# Nanobody substitutions against a thioredoxin-like protein

The target is a thioredoxin-like fold domain-containing protein from the Parcubacteria group.

Target sequence: MAVVLQEISVPGCVDCARFKKLWVEKLSKEFSDAQFEEISAIEPEGQELVARHGIMASPGIVINGELFSVGPVNEKALREKLKRSSNNE

Starting nanobody, numbered sequentially along the chain: DVQLVESGGGLVQPGGSLRLSCAYSGSGYRALAVDWYRQAPGKERELVAGIVIQEGGGADSTNYADSVKGRFTISRDSAKNTVYLQMNSLKPEDTAVYYCNALMEKRGRSRNYWGQGTQVTVSS

All structures and binding outcomes here are computed predictions, and none comes from an experiment.

## The binder's loops against the target's strand and helix

What does L32V/R109G, in CDR1 and CDR3, do to the starting design?

Result: The mutant is predicted to bind more tightly and becomes the reference. R109 gives up salt bridges with target E37 and E45, and glycine only grazes target E38. Position 32 loses its faint contact with target K20, while binder Y37 gains a hydrogen bond to the backbone of target S28. Neither substitution can be credited alone.

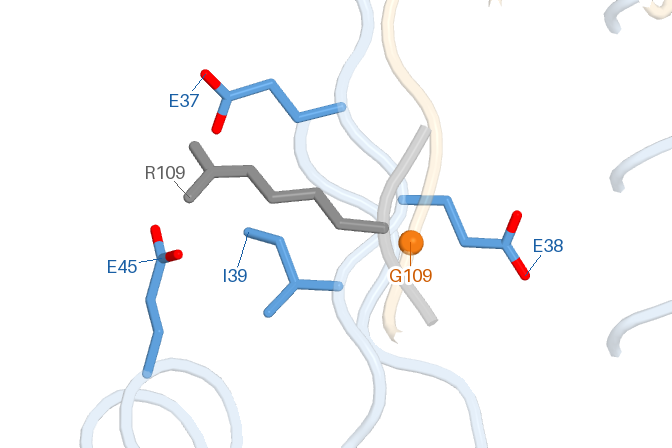
R109G near target E37, E38 and E45, with the old side chain gray, the new one orange and target residues blue. Throughout, dashed lines are the polar contacts of just the one model drawn; the text follows the consensus of the predictions, so the two can differ.

How does S110Y, in CDR3, compare?

Result: It is predicted to stabilize the complex and is carried forward. Serine bonded only to target E38. Tyrosine hydrogen-bonds to target K20 and E38, packs against K20 and F36, and pairs its backbone with F36. Its ring and hydroxyl probably help by linking helix and strand. The pose shifts, bringing binder V32 and L103 onto target V24 and costing some framework contacts.

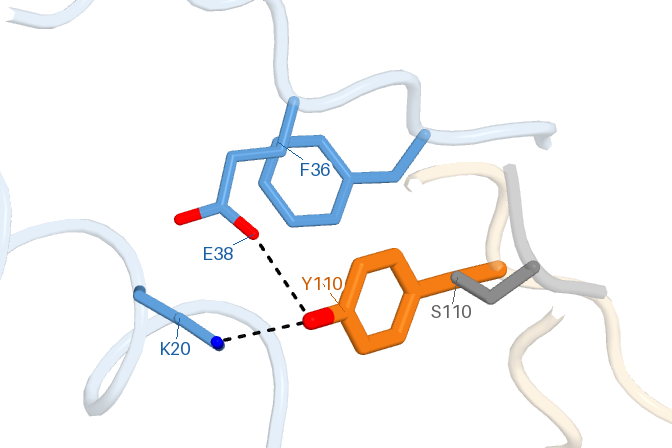
S110Y with target K20, F36 and E38, the old binder overlaid on the new pose.

What follows from D35Y/L103F/G109L, in CDR1 and CDR3?

Result: Predicted binding is much weaker, and no reliable pose emerges. In the reference, D35 forms a salt bridge with target K29, L103 rests on target V24 and S28, and G109 skims the strand. Lost charge or added bulk could be responsible.

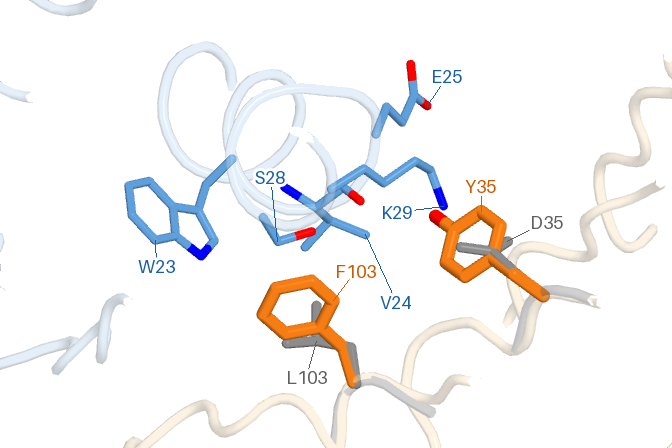
L103F and D35Y near target V24, S28 and K29, overlaid on the reference pose.

How does R30I/G108L/R111S, in the same two loops, fare?

Result: The mutant is predicted to bind far more weakly and cannot be placed with confidence. Previously, R30 sat near the like charge of target K20, G108 paired backbones with target E38, and R111 lay against target Q35. Any relief of repulsion is apparently outweighed.

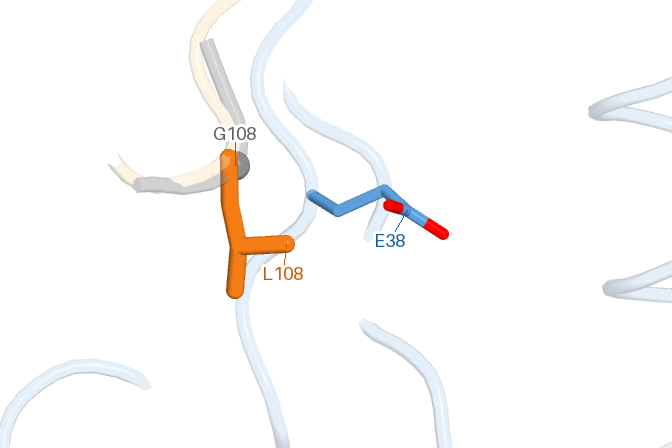
G108L beside target E38.

What about V32M/I51V/R111T, one substitution in each CDR?

Result: Predicted binding is tighter, and this mutant becomes the reference. T111 hydrogen-bonds to target Q35, where arginine only packed. M32 brushes target K20 and V24, where valine packed against V24, and position 51 makes no lasting contact either way. Binder V52 now meets target E25, and binder E55 forms a salt bridge with K20. The gain belongs to the three substitutions together.

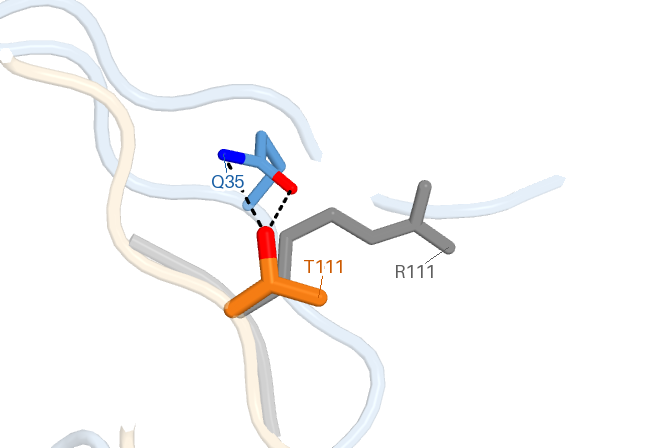
R111T beside target Q35.

## CDR3 along the target's strand

What is the effect of Y110S/N112Q?

Result: The pair is predicted to destabilize the complex greatly, leaving no dependable pose. Serine lacks the ring that lay against target K20 and F36. N112 hydrogen-bonded to the backbone of target S28 and S32, and the longer glutamine may overshoot those partners.

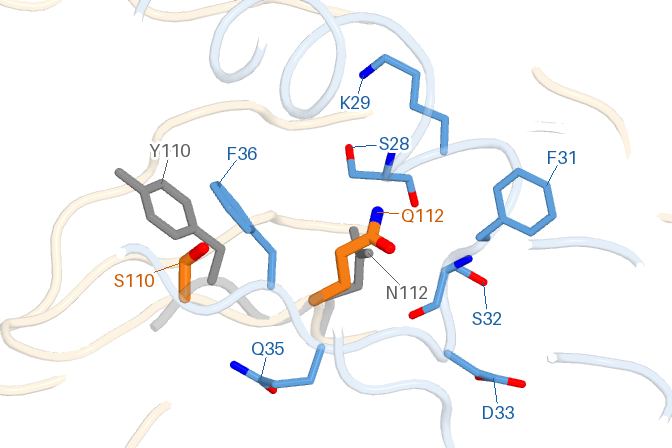
Y110S and N112Q near target S28, S32 and F36, overlaid on the reference pose.

What happens with G108Y?

Result: Binding is predicted to be much weaker. Position 108 keeps its backbone hydrogen bond with target E38, but binder T111 loses its bond to target Q35. A bulky replacement for flexible glycine may distort the loop.

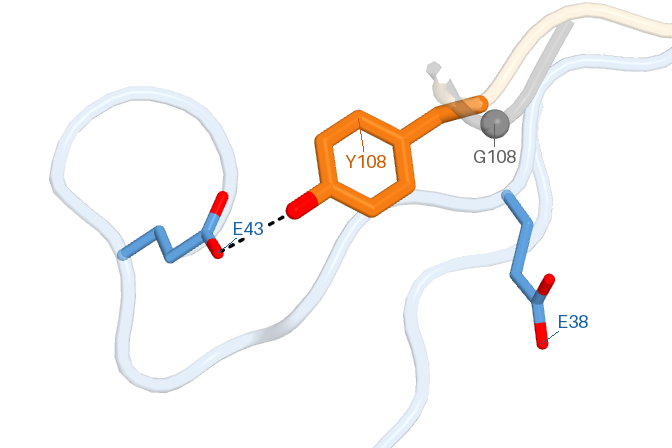
G108Y near target E38 and E43.

What comes of M32L/G109R/Y110S, which restores three starting residues?

Result: The mutant is predicted to bind far more weakly. The pose shifts, R109 regains its salt bridges with target E37 and E45, and S110 bonds only to target E38. L32 just reaches target K20, and binder V52 leaves target E25. The recovered salt bridges do not appear to make up for the tyrosine's contacts.

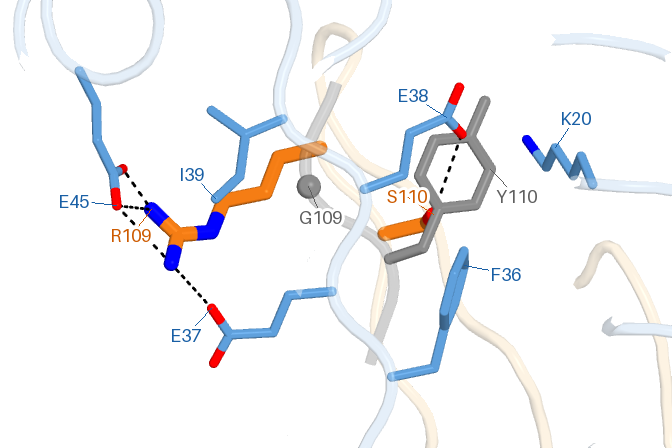
Y110S and G109R with target K20, F36, E37, E38 and E45, the old binder overlaid on the new pose.

## The helix face and the strand edge

How does the complex respond to L103T, in CDR3?

Result: A large destabilization is predicted. Leucine covered target V24 and S28, whereas the shorter, more polar threonine hardly reaches S28. Binder Y110 and W114 gain some packing, but the T111 bond to target Q35 disappears. Leucine's nonpolar reach seems to matter here.

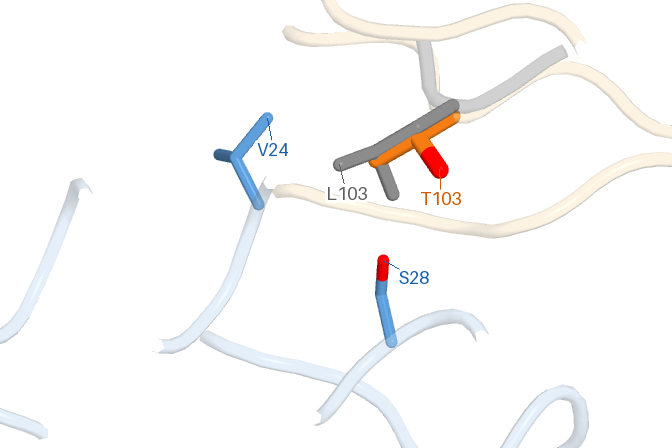
L103T beside target V24 and S28.

What does V52G do in CDR2?

Result: The mutant is predicted to bind much more weakly. Valine lay against target E25, and glycine makes no lasting contact. Removing the side chain probably leaves a gap and may loosen the loop.

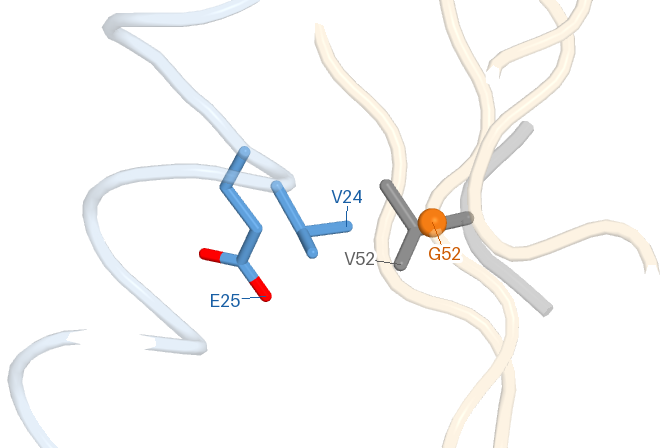
V52G near target V24 and E25.

How does G108N, in CDR3, perform?

Result: It is predicted to bind more weakly. Asparagine keeps the backbone bond to target E38 and adds packing against it, so the contacts do not explain the loss. As with tyrosine, the cost may lie in giving up glycine's backbone freedom.

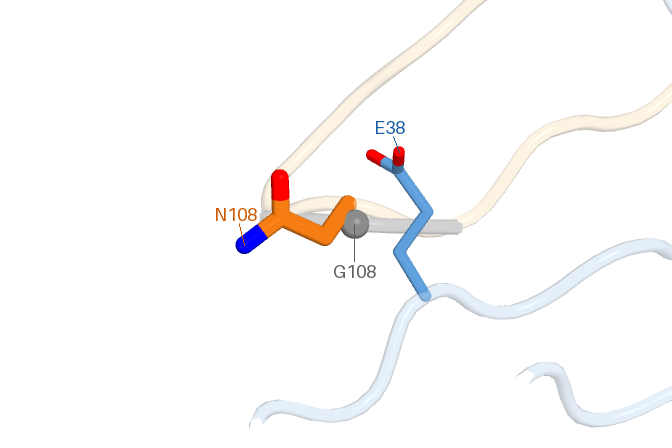
G108N beside target E38.

And V52I, in CDR2?

Result: Predicted binding is essentially unchanged, and the reference keeps valine. Isoleucine holds the contact with target E25 and also reaches V24. Either branched, nonpolar side chain appears sufficient.

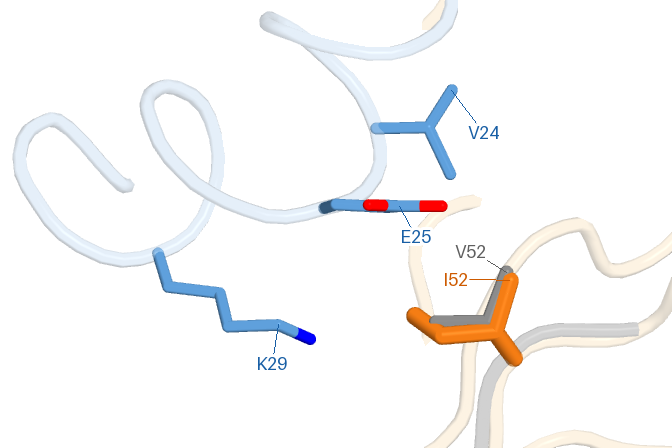
V52I near target V24, E25 and K29.

What does D35E change in CDR1?

Result: It is predicted to destabilize the complex strongly. Aspartate formed a salt bridge with target K29, but glutamate pairs with target R18 in a shifted pose. Binder N112 also loses its bond to the backbone of target S32. Since the charge is the same, side-chain length is the likely problem.

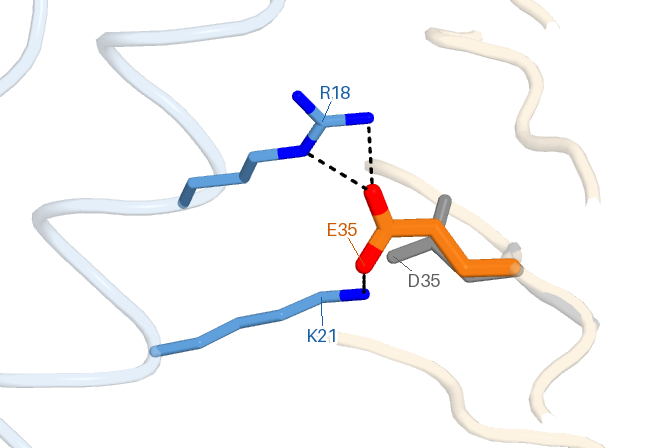
D35E near target R18 and K21, the old binder overlaid on the new pose.

## CDR3 between target K20 and E38

What happens when G108E/Y110R adds two charges?

Result: Far weaker binding is predicted, with no trustworthy pose. Glutamate would sit by target E38, where glycine paired backbones, and arginine would replace the ring beside target K20. Either could meet like-charge repulsion.

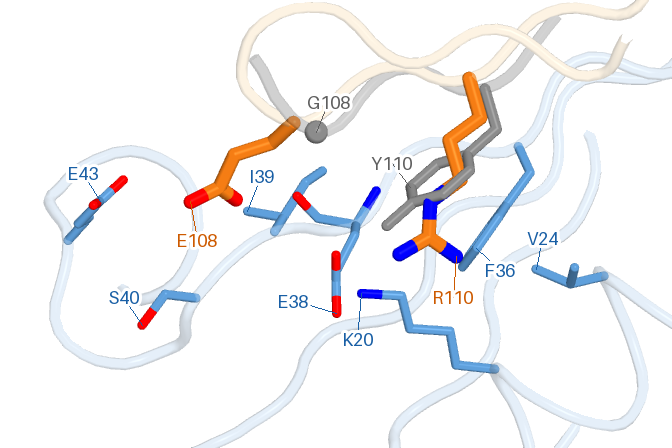
Y110R and G108E near target K20, F36, E38 and E43, overlaid on the reference pose.

How do two aromatic substitutions, G108Y/Y110W, fare?

Result: The mutant is predicted to bind much more weakly, and its placement is uncertain. Tryptophan lacks the hydroxyl available for bonding to target K20 and E38. However, G108Y alone already carries a large predicted cost, so tryptophan's share is unknown.

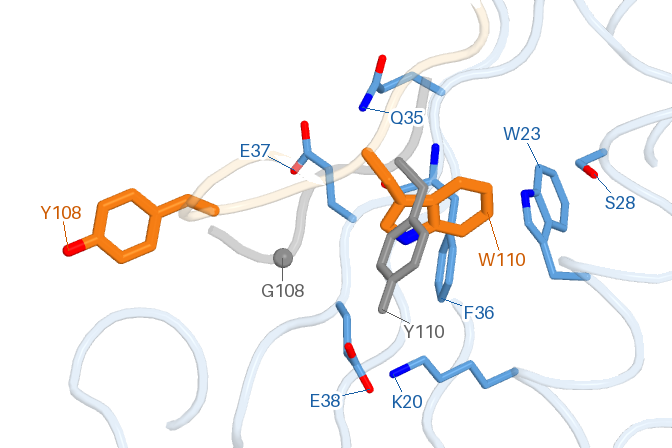
Y110W and G108Y near target K20, F36 and E38, overlaid on the reference pose.

What about Y110K alone?

Result: The complex is predicted to be greatly destabilized, and the modelled pose is unreliable. Lysine could in principle pair with target E38, but it offers F36 no ring and brings positive charge toward K20. This suggests that tyrosine itself suits the site.

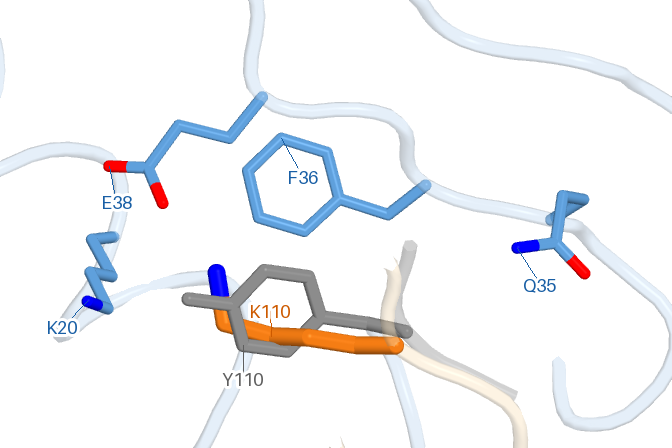
Y110K near target K20, F36 and E38, overlaid on the reference pose.

What is the outcome of V52Y/L103M/G108N, across CDR2 and CDR3?

Result: Predicted binding is far weaker, with no credible pose. G108N is unfavorable by itself. The other substitutions may add to the loss by disturbing the fit of V52 against target E25 and of L103 against target V24 and S28.

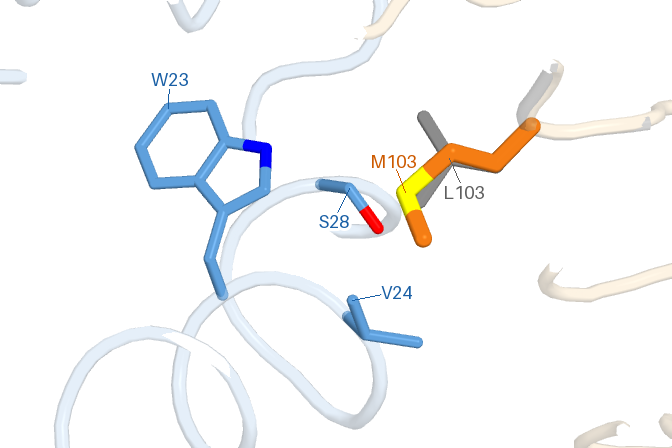
L103M near target W23, V24 and S28, overlaid on the reference pose.

## The interface as a whole

The best design carries L32M/I51V/R109G/S110Y/R111T. It has a confidently modelled interface and is predicted to bind much more tightly than the starting nanobody.

Final sequence: DVQLVESGGGLVQPGGSLRLSCAYSGSGYRAMAVDWYRQAPGKERELVAGVVIQEGGGADSTNYADSVKGRFTISRDSAKNTVYLQMNSLKPEDTAVYYCNALMEKRGGYTNYWGQGTQVTVSS

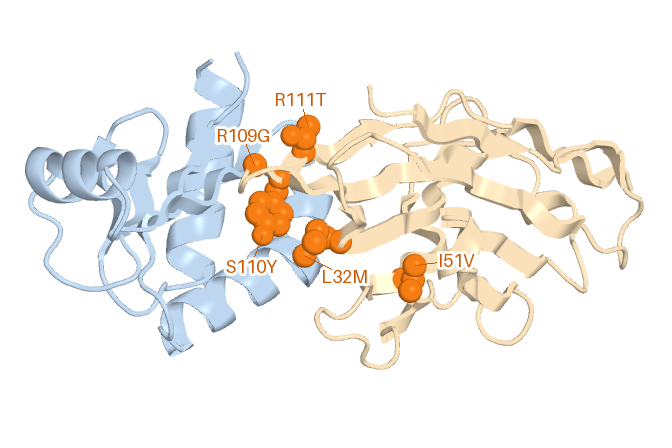
The final complex, with the target pale blue, the binder pale orange and side chains that differ from the start as orange spheres.

The predictions favor a binder that holds the target's strand and neighboring helix together. Along the strand, they favor glycine at binder position 108, paired with target E38, and tyrosine at 110, linking target K20, F36 and E38. Binder T111 and N112 add short polar side chains that bond to target Q35 and to the backbone of S28 and S32, though neither was tested alone.

On the helix, they favor leucine at 103 against target V24 and S28, valine or isoleucine at 52 against E25, and aspartate at 35 opposite K29. Binder E55 supplies a further salt bridge to target K20.

They disfavor adding a side chain at 108, replacing tyrosine at 110, shrinking 52 or 103, and lengthening the acid at 35. Extra salt bridges from position 109 appear less valuable than this close fit.